# Fitting a minibinder to a helix on a transcriptional regulator

The site on this transcriptional regulator poses a problem of mixed chemistry. Its helical surface displays small alanines and greasy leucines right beside charged arginine and glutamate side chains. A binder has to cover the nonpolar patch while leaving those charges either a partner or access to water.

Target sequence: MTIHTYTDLPLVDRAAFELACARHGFAPMQFDIRGEADPNDPEHGDMLIVRRGAWAQAYRIDARGQWLRQFEVDLNGRFFRQAPHA

Starting minibinder: SNPHVAVAQNQIGIAKEILENKDKLPKSEIRAIIRISLELVEYFADRGIAKSDLFELLSLLEQLVEVVAPSGGPDIPEFRRRVESGRELVRNL

Predicted complex (target, then binder):
């Protein structure tokens, strides 16, 4: 499966992403999502790059949607809530 | 900006897309989306989402349940009950 943008995600992943955002007080539109080849492991498929403002996290796309569990950990933590430093 | 309003509107869009293309998705994925959208209604209905959007989502979910109902299973009566309970919840907001 090749993912270039958010709309290329399976519908179930999009719905789950949206619910995760709701659980943690984020609007889905705050995030930019793109697929990119993993330069260190191109044989294992693409990475999903999820960005909010200055902060971006990389997740490995899998068939079971495990990237969403890690994404929700990052939403619950401070990763996407960090302010830019002056 | 209200993140719950945005999520509800996106779930409405997803449900409409499925109904327009219902033969393209596995029934298991449609069931998962029903569960996700029901959770949104049940736990976040009071977070500023317009009642009209919540009722529209519930109407679309009822249609999705009927798409998967012929395949049977114990979750079909559960889905129908939860749609009905969701309508009552929203009516009482």
């Amino acid at each position: 499966m090749t993912i270039h943008t958010y709309t290329d995600l399976p519908l179930v992943d999009r719905a789950a992403f949206e619910l995760a955002c709701a659980r943690h007080g984020f609007a889905p539109m705050q995030f930019d999502i793109r697929g990119e080849a993993d330069p260190n492991d191109p044989e294992h498929g693409d990475m999903l790059i999820v960005r909010r403002g200055a902060w971006a996290q990389a997740y490995r796309i899998d068939a079971r949607g495990q990237w969403l569990r890690q994404f929700e950990v990052d939403l619950n933590g401070r990763f996407f809530r960090q302010a830019p430093h002056a | 900006s209200n993140p719950h309003v945005a999520v509800a509107q996106n779930q409405i869009g997803i449900a409409k897309e499925i109904l327009e293309n219902k033969d393209k998705l596995p029934k298991s994925e449609i069931r998962a989306i029903i569960r996700i959208s029901l959770e949104l209604v049940e736990y976040f209905a009071d977070r500023g989402i317009a009642k009209s959007d919540l009722f529209e989502l519930l109407s679309l979910l009822e249609q999705l349940v009927e798409v998967v109902a012929p395949s049977g299973g114990p979750d079909i009566p559960e889905f129908r009950r939860r749609v009905e309970s969701g309508r009552e919840l929203v009516r009482n907001l």

All structures and binding effects here are computed rather than measured, so they may be mistaken. Each mutant carries one or two swaps in the binder and is compared with the baseline, the best design so far. Swaps carry forward only when the mutant improves on it.

## Along the two contact helices

What does N10E+I18E do, given that binder Asn10 hydrogen-bonds to target Glu18 and binder Ile18 rests on target Leu11?

Result: The pair is predicted to be severely damaging, and no reliable bound arrangement emerges. One new carboxylate would face another acid and the other a greasy leucine, so either could be responsible.

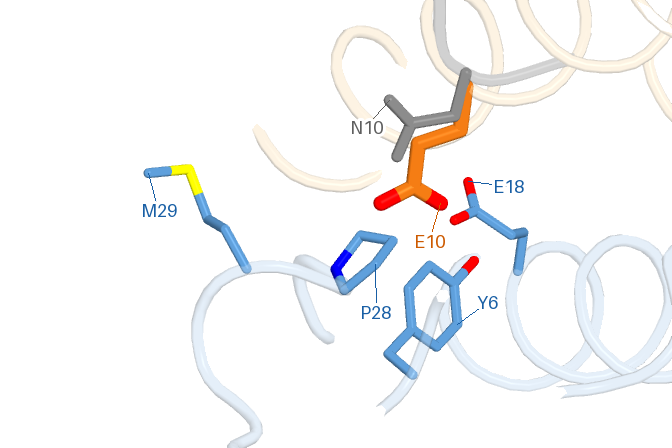
N10E, overlaid on the earlier design's pose, with the old side chain gray, the new one orange and target Tyr6, Glu18, Pro28 and Met29 blue. These views use one predicted model apiece and draw its polar contacts as dashes; the description keeps to bonds found in a majority of the models.

Binder Ala6 only grazes target Pro28. How does A6T fare?

Result: This swap is predicted to be tolerated, with no real change. Threonine brushes target Met29, while binder Pro3 loses some packing and binder His4 loses its hydrogen bond, apparently at little cost.

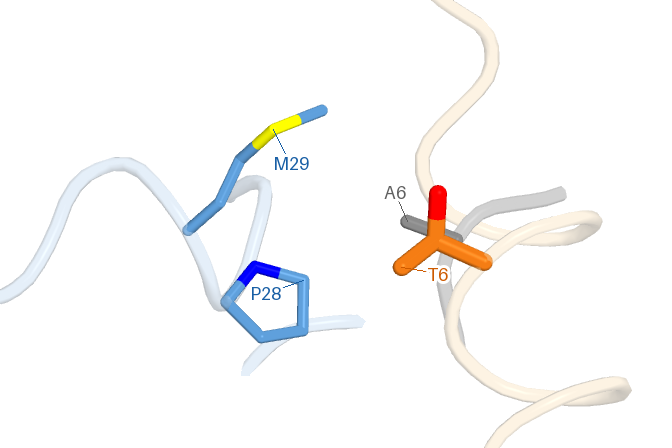
A6T beside target Pro28 and Met29.

What happens with E39I, where the binder's glutamate lies against target Leu19 and forms a salt bridge with target Arg23?

Result: The change is predicted to be damaging, leaving the binder's placement uncertain. Isoleucine could suit the leucine but cannot pair with arginine, so the missing charge is the likely cause.

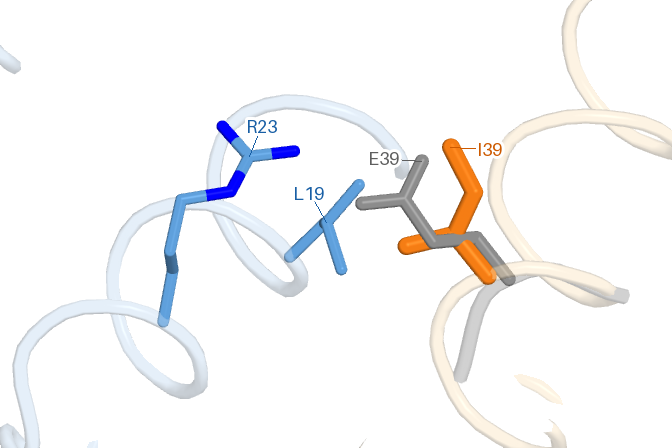
E39I with target Leu19 and Arg23.

Binder Asn10 hydrogen-bonds to target Glu18, while binder Pro77, in helix 4, has no consistent target contact. What about N10H+P77E?

Result: Together they are predicted to be tolerated, level with the baseline. Histidine preserves both the hydrogen bond and the packing, suggesting that another donor can stand in for asparagine. Binder Glu77 finds no steady partner either.

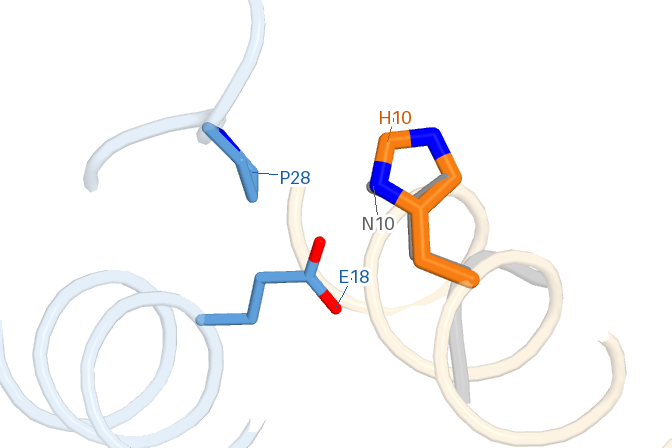
N10H near target Glu18 and Pro28.

Does A32L matter, when binder Ala32 hardly reaches target Val12?

Result: Leucine is predicted to be tolerated, without benefit. It does settle against target Val12, a reminder that an added contact need not improve a design.

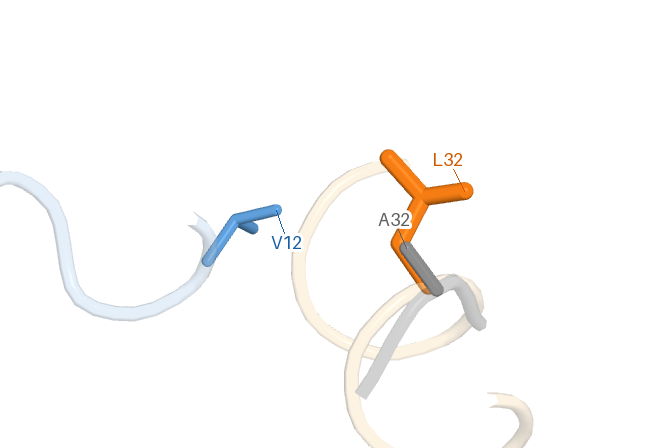
A32L next to target Val12.

## Around target Ala15

Binder Ile36 covers target Ala15, Ala16 and Leu19. What follows from I36E?

Result: Glutamate is predicted to be damaging, and the complex cannot be modelled with confidence. A charge here would probably shed water without gaining a polar partner.

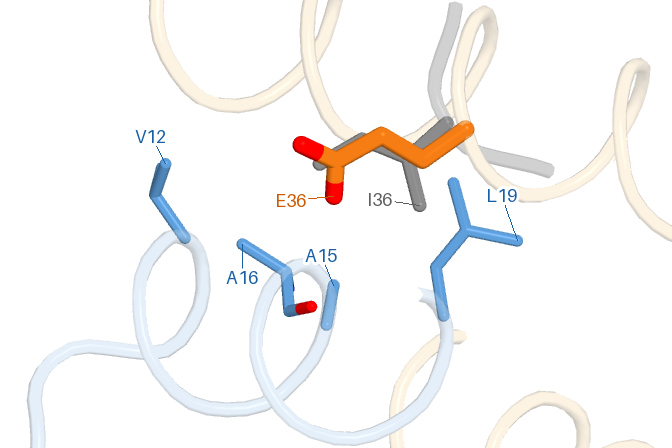
I36E facing target Val12, Ala15, Ala16 and Leu19.

And I36V, which shortens that isoleucine by one carbon over the same patch?

Result: This too is predicted to be damaging, with no dependable pose. Being nonpolar seems insufficient, and the target's small alanines may demand isoleucine's reach.

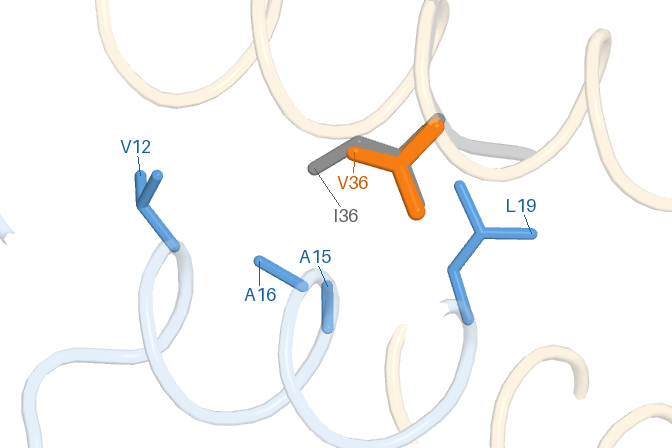
I36V facing target Val12, Ala15, Ala16 and Leu19.

Binder Gln11 touches target Ala15 and hydrogen-bonds to its backbone. What does Q11G do?

Result: Glycine is predicted to be damaging, and the binding geometry becomes uncertain. Removing the side chain forfeits its contacts and may also loosen helix 1.

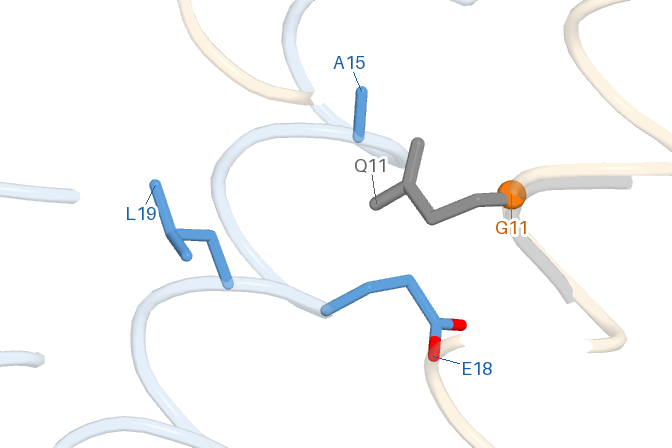
Q11G with target Ala15, Glu18 and Leu19.

## The two ends of the site

How does V7I fare, where binder Val7 nestles among target Glu18, Ala22 and Pro28?

Result: The extra carbon is predicted to be tolerated, leaving the baseline in place. Isoleucine keeps the same partners, which may explain why, although binder Pro3 loses some packing and binder His4 its hydrogen bond.

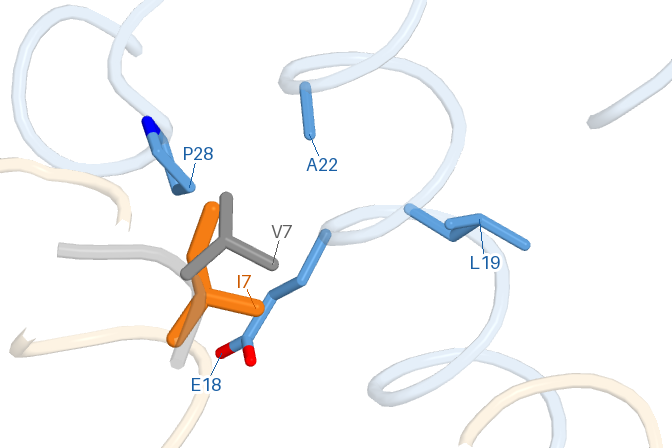
V7I among target Glu18, Leu19, Ala22 and Pro28.

Binder His4 touches target Ala22 and hydrogen-bonds to its backbone, while the binder's loop residue Leu25 leans on target Leu11. What comes of H4E+L25Y?

Result: The combination is predicted to be damaging and yields no trustworthy pose. Glutamate lacks histidine's hydrogen-bond donor and tyrosine may crowd the loop contact, but their effects cannot be separated.

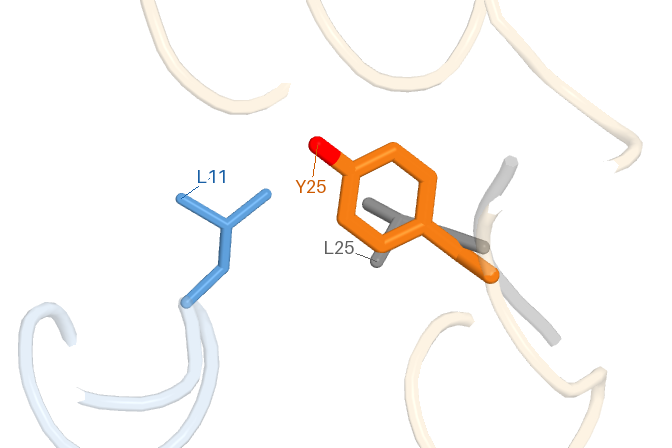
L25Y beside target Leu11.

Binder Tyr43, in helix 2, makes no lasting contact with the target. What does Y43R bring?

Result: Arginine is predicted to be advantageous, and this mutant becomes the baseline. The new side chain lies near target Arg23, where like charges should repel, so the contacts do not explain the gain.

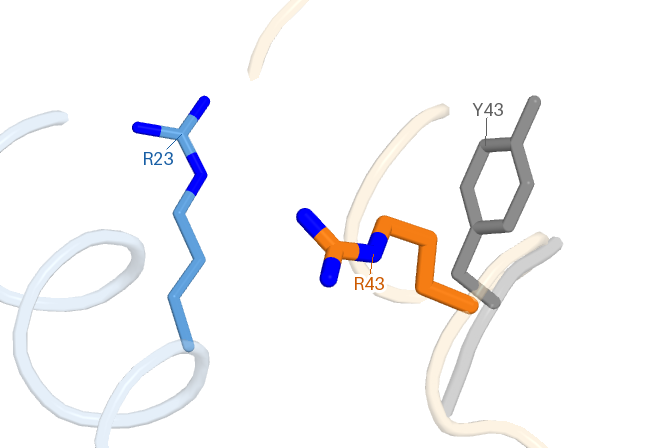
Y43R near target Arg23.

What about V7L, at the binder valine that meets target Glu18, Ala22 and Pro28?

Result: Leucine is predicted to be damaging. It now touches target Glu18 and Leu19, binder His4 loses its hold on target Ala22, and binder Gln11 loses its hydrogen bond. Valine and isoleucine both branch next to the backbone, a shape that may fit better here.

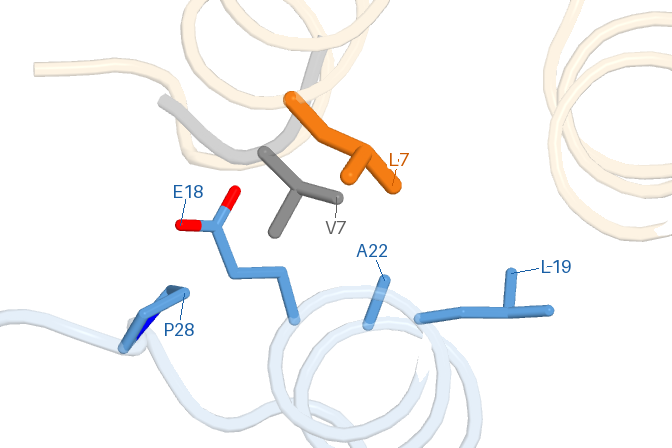
V7L among target Glu18, Leu19, Ala22 and Pro28.

Binder Glu29 rests on target Val12, and binder Leu40 skims target Leu19 and Ala22. How does E29D+L40F do?

Result: The pair is predicted to be advantageous, and both swaps join the baseline. Binder Asp29 keeps target Val12 and adds a salt bridge to target Arg64, while binder Phe40 sits against target Ala22. Target Ala15 gains packing from binder Ile33 and loses it from binder Gln11. Either swap, or both, could supply the benefit.

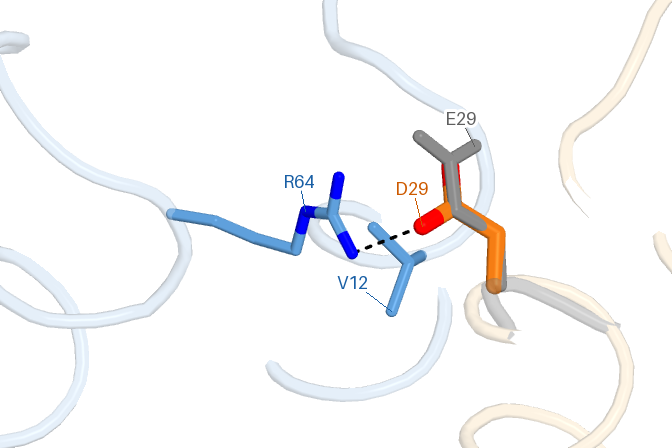
E29D with target Val12 and Arg64.

What if D29V replaces that aspartate, which touches target Val12 and pairs with target Arg64?

Result: Valine is predicted to be severely damaging. It still touches target Val12, but the salt bridge disappears and packing shifts elsewhere, with gains for binder Ala32 and Phe40 and losses for binder Ile14 and Ile33. The acidic group probably matters, whether for charge pairing or for steadying the start of helix 2.

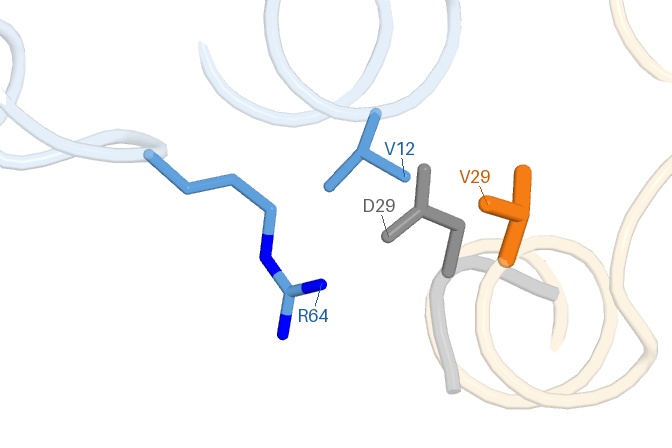
D29V with target Val12 and Arg64.

## From target Leu11 to Leu19

Binder Ile14 now spans target Leu11, Arg14 and Ala15. What is the effect of I14T?

Result: Threonine is predicted to be tolerated, roughly matching the baseline. It only grazes target Leu11, and binder Ile33 loses target Ala15. The contacts do not explain why this costs so little.

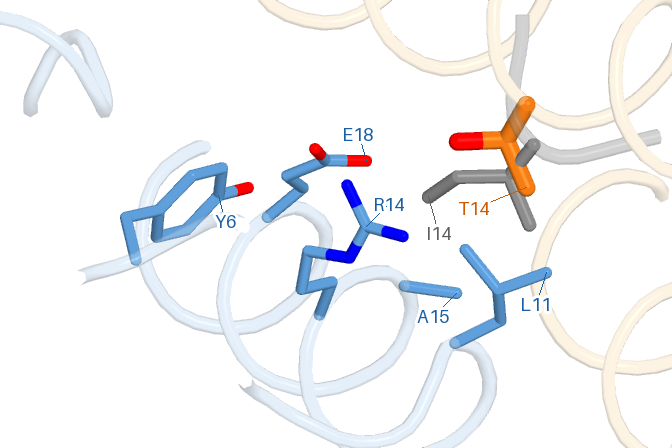
I14T with target Tyr6, Leu11, Arg14, Ala15 and Glu18.

Binder Ile18 now just brushes target Leu11, while binder Ile36 still covers target Ala15, Ala16 and Leu19. Where does I18R+I36L lead?

Result: This mutant is predicted to be highly damaging. Binder Arg18 lies against target Leu11 and binder Leu36 keeps isoleucine's partners, but target Ala15 loses binder Gln11's hydrogen bond and binder Ile33's packing. Charge beside a leucine, altered branching at 36, or both may be to blame.

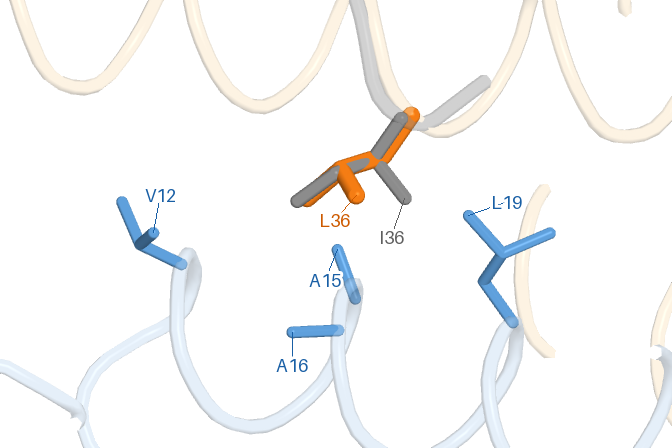
I36L facing target Val12, Ala15, Ala16 and Leu19.

In this baseline, binder Gln11 hydrogen-bonds to the backbone of target Ala15. What happens with Q11L?

Result: Leucine is predicted to be advantageous and enters the baseline. It trades the hydrogen bond for packing against target Ala15 and Glu18. Taken with the glycine mutant, this suggests that the position rewards a space-filling, helix-friendly side chain.

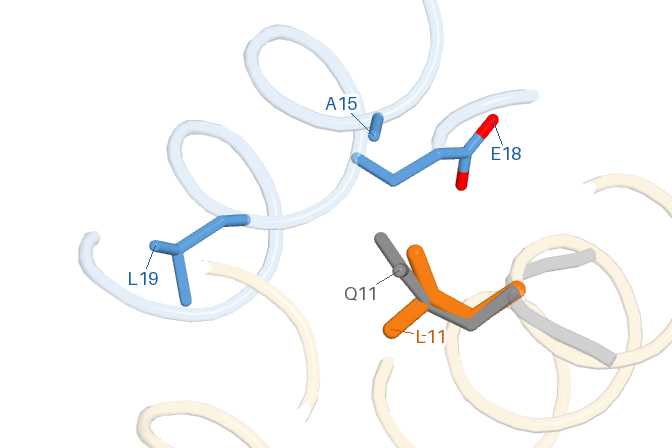
Q11L with target Ala15, Glu18 and Leu19.

How does L25V fare, shortening the binder loop residue that leans on target Leu11?

Result: The swap is predicted to be tolerated, but brings no gain and is not kept. Valine scarcely reaches target Leu11, so close packing here appears dispensable.

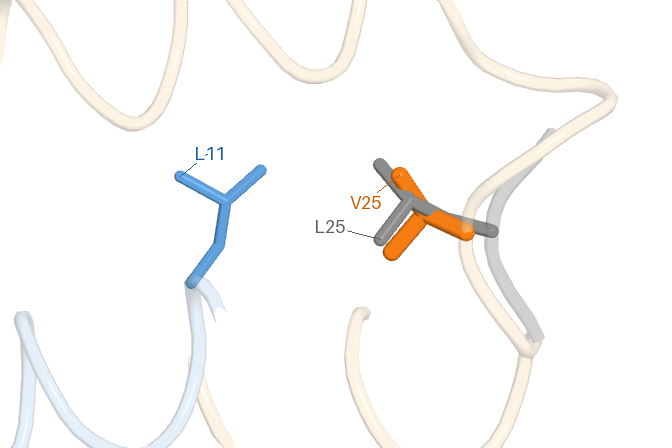
L25V beside target Leu11.

## What this target wants

The best design of the series carries Q11L+E29D+L40F+Y43R. It is predicted to be far better than the start, with a confidently modelled interface.

Final sequence: SNPHVAVAQNLIGIAKEILENKDKLPKSDIRAIIRISLEFVERFADRGIAKSDLFELLSLLEQLVEVVAPSGGPDIPEFRRRVESGRELVRNL

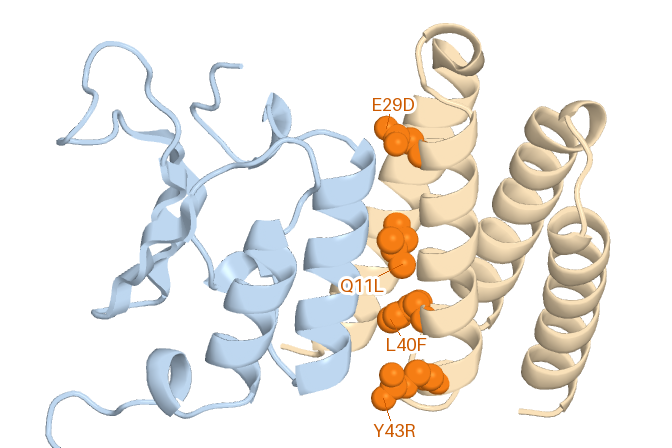
The final complex, with the target pale blue, the binder pale orange and the side chains that differ from the start as orange spheres.

The predictions favor a well-fitted nonpolar center over target Ala15, Leu19 and Ala22. On the binder, that means isoleucine at 36, leucine at 11, and valine or isoleucine at 7. Phenylalanine at 40 fits this picture, though it is never tested alone.

Around that center, they favor a hydrogen-bond donor at binder position 10 for target Glu18, glutamate at 39 for target Arg23, and aspartate at 29. That aspartate's salt bridge to target Arg64 is absent from the final model, so its role remains uncertain. Arginine at 43 is favored without a clear structural reason, while binder positions 6, 14, 25 and 32 allow some variation.

The predictions argue against charge or a shorter side chain at binder position 36, glycine at 11, leucine at 7, and nonpolar replacements for the acids at 29 and 39. Charge at 18 also looks risky, although both mutants that suggest this carry a second swap.